# Design review of an antibody Fv against a limonene-1,2-epoxide hydrolase domain-containing protein

The binder covers a surface of this limonene-1,2-epoxide hydrolase domain-containing protein, from Actinomycetota, where a loop bearing polar and charged side chains lies beside helices rich in methionine. Every statement about binding below is a prediction drawn from a modeled interface, with neither structures nor outcomes measured.

Target sequence: MSSPVDVVRHFCALMEQRDAEALRPLLAEGAVYQNVGMPAFTGPDAIVENMAAQFAMFPDAYAFEIVNLASDGSVVLTERLDYIQAPDGSKPAIPVMGTFVVDDEGRITRWTDYFDLNLIMKLMQGEDISALVPATA

Starting binder: VH: EVQLVQSGAEVKKPGESLKISCKGSGYTFTKSAIGWVRQMPGKGLEWMGLIYPKNGDTEYSPSFQGQVTISADKSITTAYLQWSSLKASDTAMYYCARQPPGYSGAYDSWGQGTLVTVSS VL: DIVMTQTPLSSPVTLGQPASISCRSSQSLKSFLGDLILSWLQQRPGQPPRLLIYEASKRLSGVPDRFSGSGAGTDFTLKISRVEAEDVGVYYCMQGLAYPNTFGGGTKVEIK

Here is the predicted structure of the unmutated complex.
Amino acid sequence: MSSPVDVVRHFCALMEQRDAEALRPLLAEGAVYQNVGMPAFTGPDAIVENMAAQFAMFPDAYAFEIVNLASDGSVVLTERLDYIQAPDGSKPAIPVMGTFVVDDEGRITRWTDYFDLNLIMKLMQGEDISALVPATA
Amino acid sequence: EVQLVQSGAEVKKPGESLKISCKGSGYTFTKSAIGWVRQMPGKGLEWMGLIYPKNGDTEYSPSFQGQVTISADKSITTAYLQWSSLKASDTAMYYCARQPPGYSGAYDSWGQGTLVTVSS
Amino acid sequence: DIVMTQTPLSSPVTLGQPASISCRSSQSLKSFLGDLILSWLQQRPGQPPRLLIYEASKRLSGVPDRFSGSGAGTDFTLKISRVEAEDVGVYYCMQGLAYPNTFGGGTKVEIK
């Protein structure tokens, strides 16, 4: 039986495969995915559809690198560097704090990501954000 | 002002190679992707693929993967579309187009087009 | 691939009257930031395509305000409030959310 930490590490590692259907078994029936400041997606169908669209938009660069992780029971907190493809083709990392709740059956019931939207806005304007984020390893 | 200037019309025979060009000006070439679009005579628009000049990464439509090569030379702000062996079915108008910075997915500037005619 | 279905195929209109063009995508075009990644292009006879509308409803600078775009999720509309002679041509919707980028089949606007 996988611990909440094991479930979350596996979920994040799957992002590099860019196969949205591979995420479905790890999502609870009523799972809620939300980037704070934006509308939520509820249920595996909505979440998988959204992730498929994200993977298609960033075909060569989509990865969650866990920098630090802590847990308290069913709650898993992650500090990540999330890699995406910028409009110029470069692959910057966006610092993200992500929280997960995992049920007794090893399925994610809540996935909430926190990040600085100003960084995304700067990338959209073609700005170099490398001085504004932690160095990538 | 953003401009994309394409090389001139080409008349070729089947089996010949061809490399057409798209020179960008009026913007930072390495901050934007350049896409290629085919329009067969009397038909609609078909996305062929694009290139990110900053690092040379490409994306191809499955319909064109292995059929053409997209490349760029950022020192002269030029993108290329290339065939190793032309077919009569390659007869078409070919456009280059720029995706601006941002995630709009739009192509805001278009070249004038290069007519390629392949006949035996 | 995201399939873009465009109707009508042809839209003959009387000069000064409105035109409406519909585009439907096979899946939602909403990005992770909530924007609708749908563009409208105009191709006048003998000319390259020209961007009119991006992100479903935003007019590119220099595009007349008689052109307006709207939509939600998978259903999108381009409206020309009063068709002028210079508006004759073929209009394409295009999704830029996913590779391959894909176009609708086109709608020919012509004066009857």
């Amino acid at each position: 039986m996988s611990s909440p930490v094991d479930v979350v590490r596996h979920f994040c590692a799957l992002m590099e495969q860019r196969d949205a259907e591979a995420l479905r078994p790890l999502l609870a029936e009523g799972a809620v995915y939300q980037n704070v400041g934006m509308p939520a997606f509820t249920g595996p169908d909505a979440i998988v559809e959204n992730m498929a669209a994200q993977f298609a938009m960033f075909p060569d660069a989509y990865a969650f690198e866990i920098v630090n992780l802590a847990s308290d029971g069913s709650v898993v907190l992650t500090e990540r560097l999330d890699y995406i493809q910028a409009p110029d083709g470069s692959k910057p990392a966006i610092p993200v704090m992500g929280t997960f709740v995992v049920d007794d059956e090893g399925r994610i019931t809540r996935w909430t990501d926190y990040f600085d939207l100003n960084l995304i806005m700067k990338l959209m304007q073609g700005e170099d954000i490398s001085a504004l984020v932690p160095a990538t390893a | 002002e953003v401009q994309l200037v394409q090389s001139g019309a080409e008349v070729k025979k089947p089996g010949e190679s061809l490399k057409i060009s798209c020179k960008g000006s009026g913007y930072t070439f390495t901050k934007s992707a350049i896409g290629w679009v085919r329009q067969m005579p009397g038909k609609g628009l078909e996305w062929m693929g694009l290139i990110y000049p900053k690092n040379g990464d490409t994306e191809y439509s499955p319909s064109f993967q292995g059929q053409v090569t997209i490349s760029a030379d950022k020192s002269i702000t030029t993108a290329y579309l290339q065939w190793s062996s032309l077919k009569a079915s390659d007869t078409a108008m070919y456009y280059c187009a720029r995706q601006p910075p941002g995630y709009s997915g739009a192509y805001d500037s278009w070249g004038q087009g290069t007519l390629v005619t392949v006949s035996s | 691939d995201i399939v873009m279905t465009q109707t009508p195929l042809s839209s003959p209109v009387t000069l000064g009257q409105p035109a409406s063009i519909s585009c439907r995508s096979s899946q939602s075009l909403k990005s992770f930031l909530g924007d609708l990644i749908l563009s409208w292009l105009q191709q006048r006879p003998g000319q390259p395509p020209r961007l009119l509308i991006y992100e479903a409803s935003k007019r590119l600078s220099g595009v007349p305000d008689r052109f307006s775009g709207s939509g939600a999720g998978t259903d999108f509309t381009l409206k020309i409030s009063r068709v002028e002679a210079e508006d004759v041509g073929v209009y394409y919707c295009m999704q830029g959310l996913a590779y391959p980028n894909t176009f609708g089949g086109g709608t020919k606007v012509e004066i009857k």

Numbering runs sequentially along each chain and follows no antibody scheme. Binder residues are labeled heavy or light. At the outset, heavy CDR2 meets the target loop from Gln85 to Lys91, heavy CDR3 reaches target Met57 and Met124, and the light chain touches target Gln54, Phe58, Pro59 and Ile120. Each variant is compared with the parent sequence, meaning the best design so far.

1. The heavy asparagine 55 to aspartate variant shows reduced predicted binding. In CDR2, heavy Asn55 hydrogen bonds to the backbone of target Gly89. The variant has no reliable pose, but aspartate lacks the amide hydrogen bond donor and brings negative charge toward target Asp88, either of which could account for the loss.

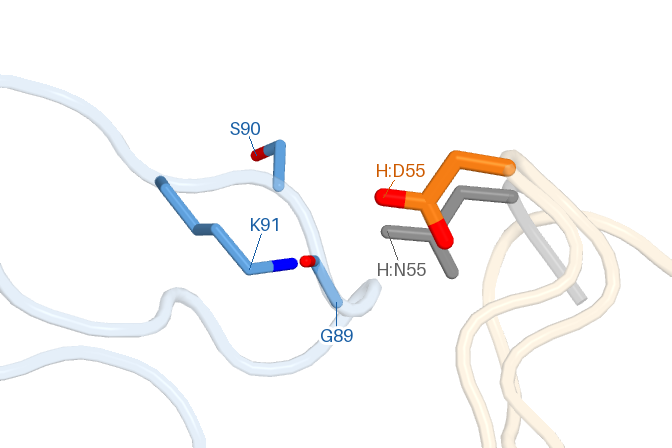
Heavy asparagine 55 to aspartate is shown near target Gly89, Ser90 and Lys91, with the old side chain gray, the new one orange and target residues blue. In every panel, a dashed line is a polar contact in that particular model; some don't hold up in repeat predictions, and the text doesn't count them.

2. With light phenylalanine 32 to tyrosine and light tyrosine 99 to tryptophan, the variant is probably a weaker binder than the parent sequence. Light Phe32 in CDR1 rests against target Gln54 and Phe58, and light Tyr99 in CDR3 against target Pro59. Neither replacement can be placed with confidence. The added hydroxyl or the larger ring may fit poorly, but their effects cannot be separated.

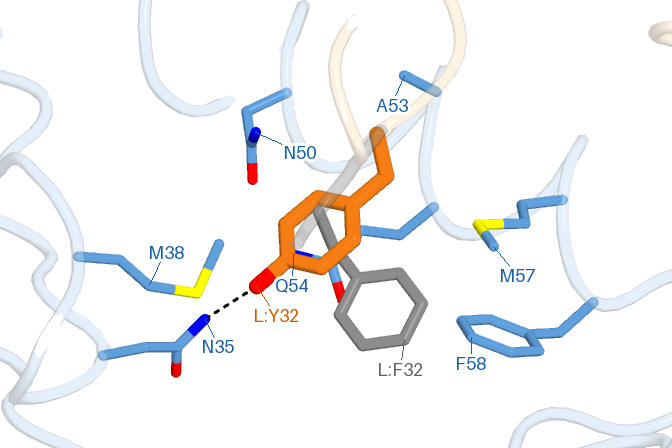
Light phenylalanine 32 to tyrosine is shown with target residues including Gln54, Met57 and Phe58.

3. When heavy threonine 30 to asparagine and light tyrosine 99 to leucine enter the binder, predicted affinity holds. Heavy position 30, in CDR1, grazes target Asp88 with either side chain. Light Leu99 keeps the contact with target Pro59, suggesting that an aliphatic group can cover this proline much as a ring does. Neither mutation is carried forward.

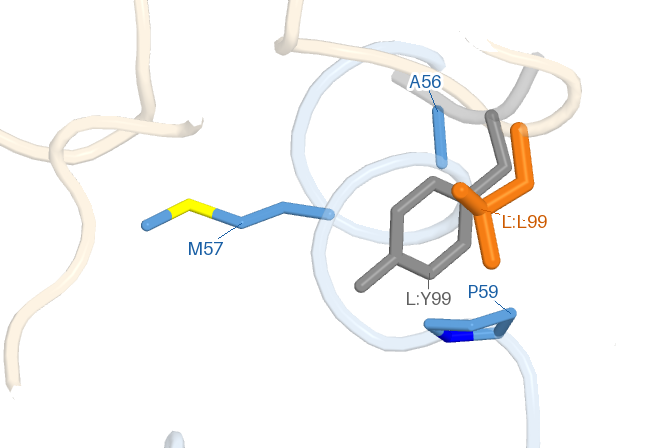
Light tyrosine 99 to leucine is shown beside target Ala56, Met57 and Pro59.

4. The variant combining heavy asparagine 55 to tyrosine and heavy tyrosine 103 to arginine shows greatly reduced predicted binding. In CDR3, heavy Tyr103 lies against target Met57, Phe58, Pro87 and Met124 and hydrogen bonds to the backbone of target Gln85. Arginine may be ill suited to these nonpolar neighbors, and the amide that bonds to target Gly89 is also gone. The new pose is too uncertain to show which matters.

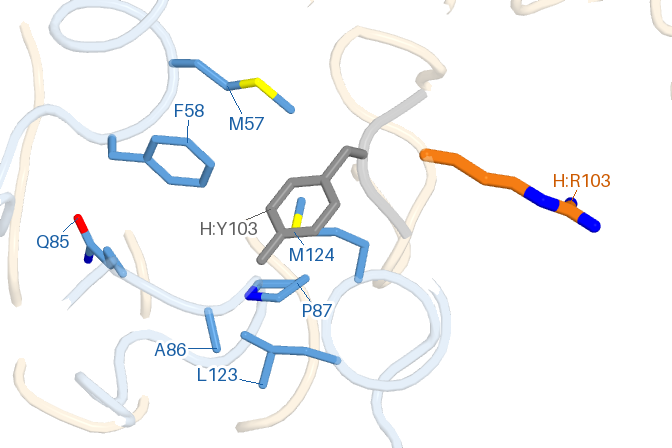
Heavy tyrosine 103 to arginine is shown among target residues including Met57, Phe58, Pro87 and Met124.

5. Against the parent sequence, light phenylalanine 32 to tyrosine with light leucine 33 to isoleucine probably gives the weaker binder. The original CDR1 pair touches target Gln54, Phe58 and Ile120, while the new contacts are unresolved. Light Tyr32 also appears in variant 2, which casts suspicion on its hydroxyl, although isoleucine's branching near the backbone could contribute.

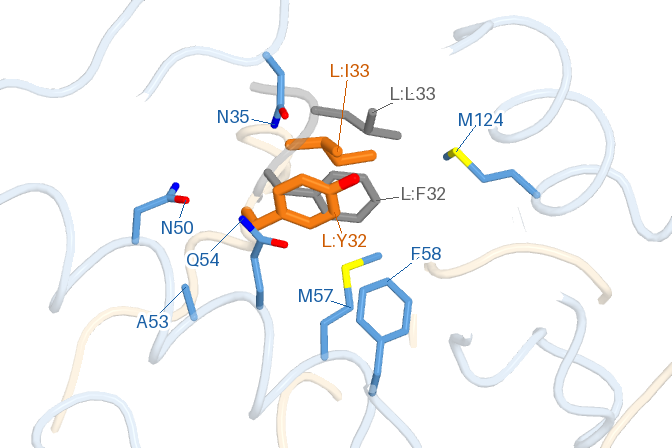
Light phenylalanine 32 to tyrosine and light leucine 33 to isoleucine are shown near target Gln54, Met57, Phe58 and Met124.

6. With heavy threonine 30 to asparagine alone, modeled affinity stays about level. Both small polar side chains only brush target Asp88, as suits a position on the rim. This suggests that light Leu99 in variant 3 is also close to neutral. The parent sequence stands.

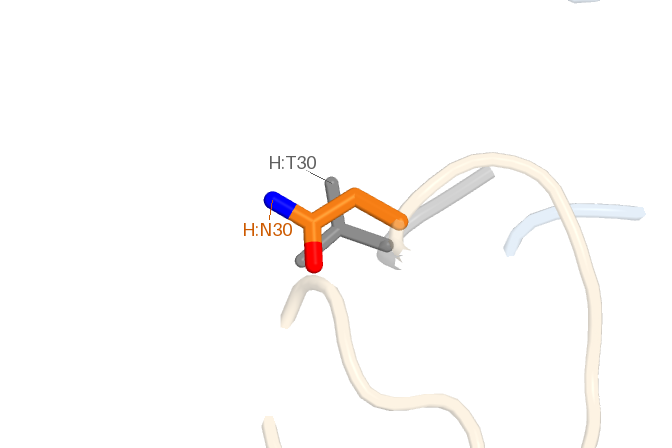
Heavy threonine 30 to asparagine is shown with no target residue near enough to draw.

7. The variant with heavy glycine 102 to phenylalanine and light phenylalanine 32 to leucine shows weaker computed binding. Heavy Gly102 makes a backbone-to-backbone hydrogen bond with target Met124, a close approach that a bulky ring could obstruct. Leucine meanwhile offers less surface to target Gln54 and Phe58. No dependable structure emerges to distinguish these explanations.

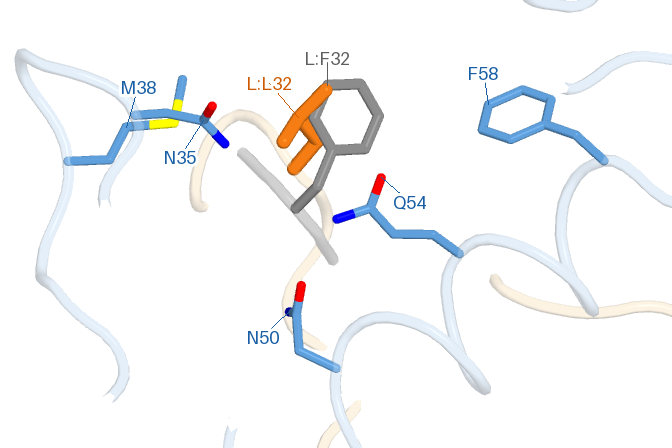
Light phenylalanine 32 to leucine is shown near target Met38, Gln54 and Phe58.

8. Heavy tyrosine 103 to alanine with heavy aspartate 108 to glycine probably makes a stronger binder than the parent sequence. Heavy Ala103 gives up the tyrosine's nonpolar contacts and its hydrogen bond, and heavy position 108 has no persistent target contact before or after. However, heavy Pro101 now settles against target Pro87. A slimmer CDR3 may seat itself better, though the contacts do not fully explain the gain or assign it to one mutation. Both are carried forward.

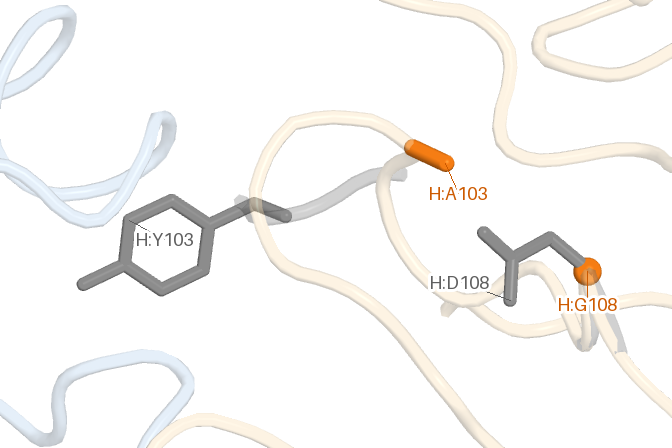
Heavy tyrosine 103 to alanine and heavy aspartate 108 to glycine are shown with the old binder laid onto the new pose and no target residue near enough to draw.

9. When light leucine 97 to phenylalanine is introduced, predicted affinity rises. In CDR3, light Leu97 only skims target Met57, whereas the phenylalanine rests against target Ala53. The larger ring plausibly reaches nonpolar helix surface that leucine leaves uncovered. This mutation joins the parent sequence.

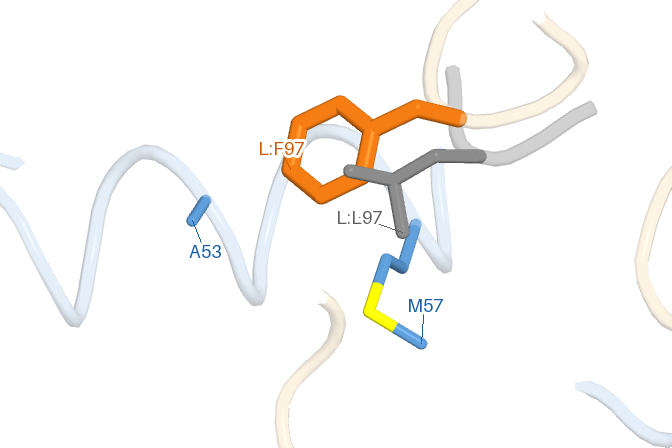
Light leucine 97 to phenylalanine is shown beside target Ala53 and Met57.

10. The light tyrosine 99 to methionine variant shows essentially unchanged predicted binding. The ring's firm contact with target Pro59 gives way to glancing contacts with target Ala56 and Pro59. Together with the earlier leucine, this suggests a fairly tolerant position. The tyrosine is retained.

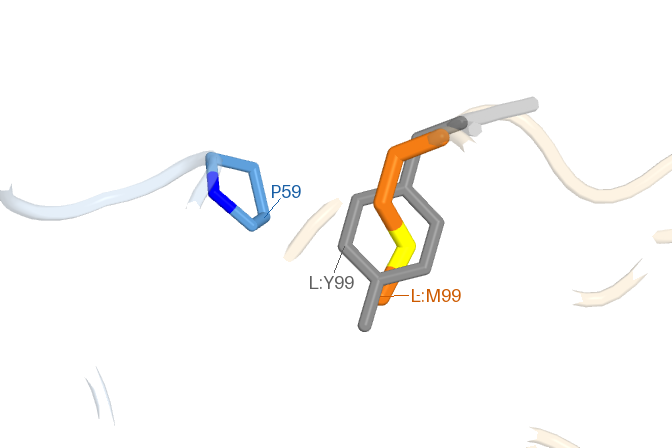
Light tyrosine 99 to methionine is shown beside target Pro59.

11. Compared with the parent sequence, heavy tyrosine 52 to threonine with heavy asparagine 55 to glutamate is probably a much weaker binder. Heavy Tyr52 hydrogen bonds to target Gln85 and lies along target Gln85, Pro87, Asp88 and Gly89. Threonine reaches only the last two, and heavy Glu55 grazes target Gly89 without the asparagine's hydrogen bond. A looser hold on this loop is the likely cause, with either mutation potentially responsible.

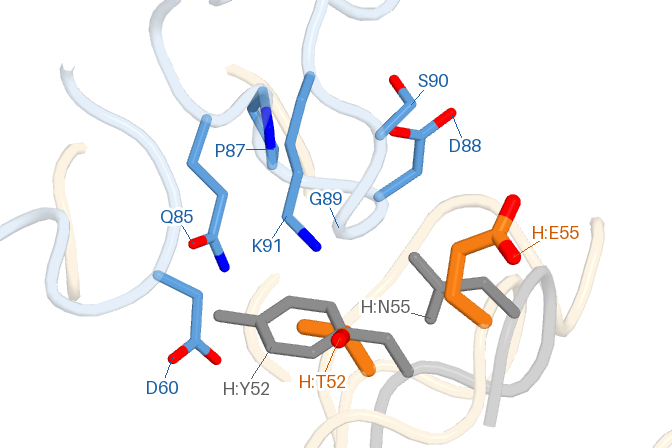
Heavy tyrosine 52 to threonine and heavy asparagine 55 to glutamate are shown near target Gln85, Pro87, Asp88 and Gly89.

12. With heavy glycine 108 to aspartate and light serine 31 to glycine, expected affinity rises. The restored heavy Asp108 still makes no lasting target contact. In CDR1, light Ser31 sits against target Met57, which the glycine scarcely reaches, but light Phe97 now engages that methionine and light Leu33 gains target Met121. Removing the serine side chain may let these nonpolar neighbors move closer, although neither mutation is tested alone. Both are kept.

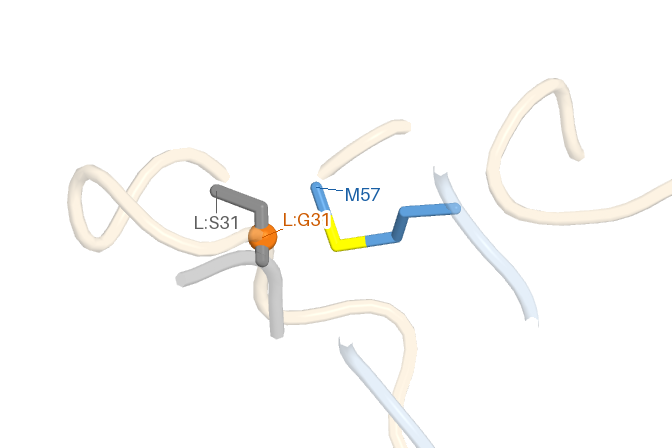
Light serine 31 to glycine is shown beside target Met57.

13. The heavy lysine 31 to threonine variant shows about the same modeled binding. In CDR1, heavy Lys31 has only marginal contact with target Pro87, Asp88 and Gly126, and threonine still brushes the first two. The lysine's charge appears to add little despite the nearby aspartate. The mutation is not adopted.

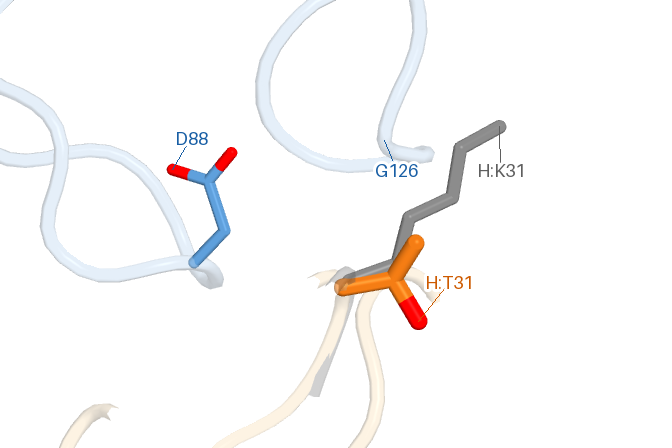
Heavy lysine 31 to threonine is shown near target Asp88 and Gly126.

14. Versus the current parent sequence, the heavy asparagine 55 to aspartate variant is probably a far weaker binder. The hydrogen bond to the backbone of target Gly89 disappears, leaving faint contacts with target Gly89 and Lys91 and no salt bridge. Elsewhere, light Phe32 loses contact with target Met57. The result agrees with variant 1 and suggests that the amide helps position the binder beyond its own loop.

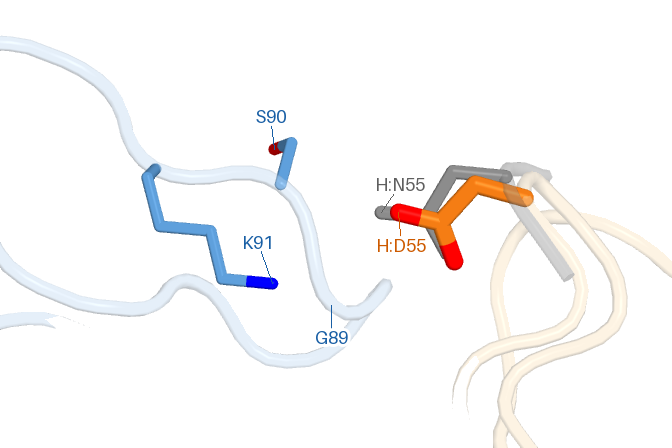
Heavy asparagine 55 to aspartate is shown with target Gly89, Ser90 and Lys91.

15. When heavy proline 101 to methionine and light phenylalanine 97 to valine are made together, predicted affinity falls sharply. In the parent sequence, heavy Pro101 nestles against target Pro87, Gln125 and Gly126, and light Phe97 covers target Ala53 and Met57. The variant's placement is uncertain. Losing proline may loosen heavy CDR3, and valine may be too short to reach the helix.

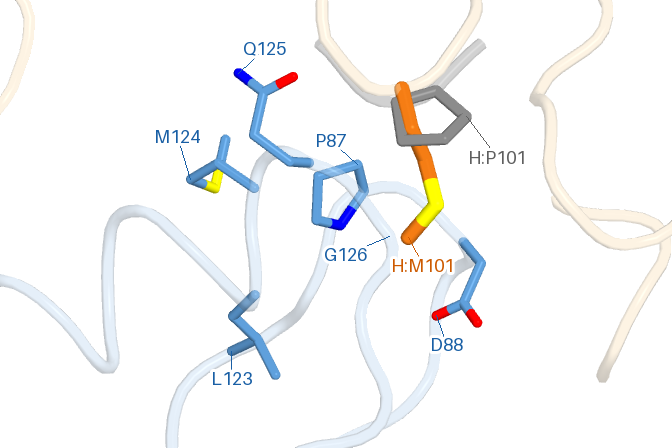
Heavy proline 101 to methionine is shown near target Pro87, Met124, Gln125 and Gly126.

16. The variant with heavy threonine 30 to histidine and heavy tyrosine 52 to asparagine shows much poorer predicted binding. Its contacts cannot be assigned reliably. Heavy Thr30 is peripheral, whereas heavy Tyr52 spans the target loop and bonds to target Gln85, so losing the ring is the likelier cause. Histidine's own effect remains untested.

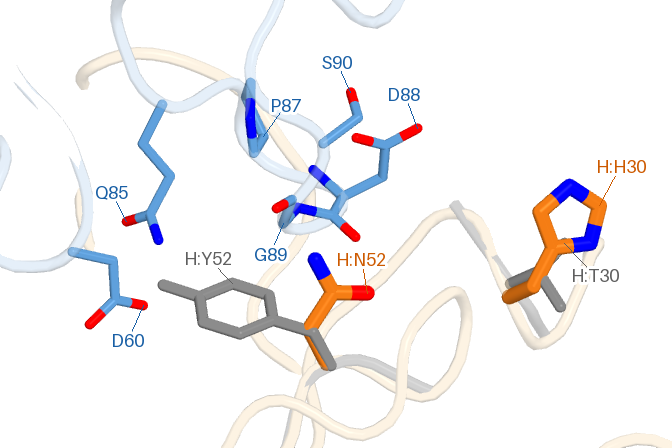
Heavy tyrosine 52 to asparagine and heavy threonine 30 to histidine are shown near target Gln85, Pro87, Asp88 and Gly89, with the variant laid onto the earlier design's pose.

The best design overall is variant 12, which has a confidently modeled interface and is predicted to bind far better than the start. Its net mutations are heavy tyrosine 103 to alanine, light serine 31 to glycine and light leucine 97 to phenylalanine.

Final binder: VH: EVQLVQSGAEVKKPGESLKISCKGSGYTFTKSAIGWVRQMPGKGLEWMGLIYPKNGDTEYSPSFQGQVTISADKSITTAYLQWSSLKASDTAMYYCARQPPGASGAYDSWGQGTLVTVSS VL: DIVMTQTPLSSPVTLGQPASISCRSSQSLKGFLGDLILSWLQQRPGQPPRLLIYEASKRLSGVPDRFSGSGAGTDFTLKISRVEAEDVGVYYCMQGFAYPNTFGGGTKVEIK

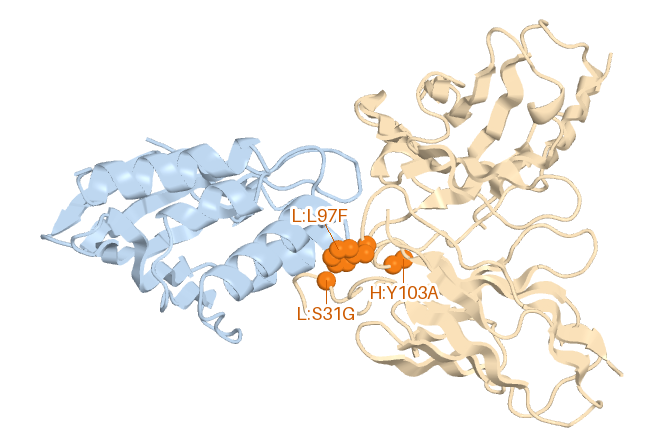
The whole final complex is shown with the target pale blue, the binder pale orange and side chains that differ from the start as orange spheres.

On the target's polar loop, the predictions favor an aromatic ring with a hydrogen bonding group at heavy Tyr52 and a neutral amide at heavy Asn55. Heavy Lys54 and heavy Asp57 add salt bridges to target Asp88 and Lys91 respectively, though neither is tested. In heavy CDR3, the favored arrangement is compact, with Pro101, Gly102 and Ala103, on evidence from paired mutations only.

On the helical side, the predictions favor large nonpolar side chains, with a glycine nearby at light position 31. Light Phe97 covers target Ala53 and Met57, and is the one gain isolated by a single mutation. Light Phe32 meets target Met38, Gln54, Met57, Phe115 and Ile120, while light Leu33 lies against target Leu117, Ile120, Met121 and Met124. Heavy positions 30 and 31 and light position 99 allow some substitution without predicted benefit.

The clearest thing to avoid is aspartate at heavy position 55. With less certainty, the predictions also disfavor shrinking heavy Tyr52 or light Phe97, replacing light Phe32 with tyrosine or leucine, and adding bulk at heavy positions 101 and 102.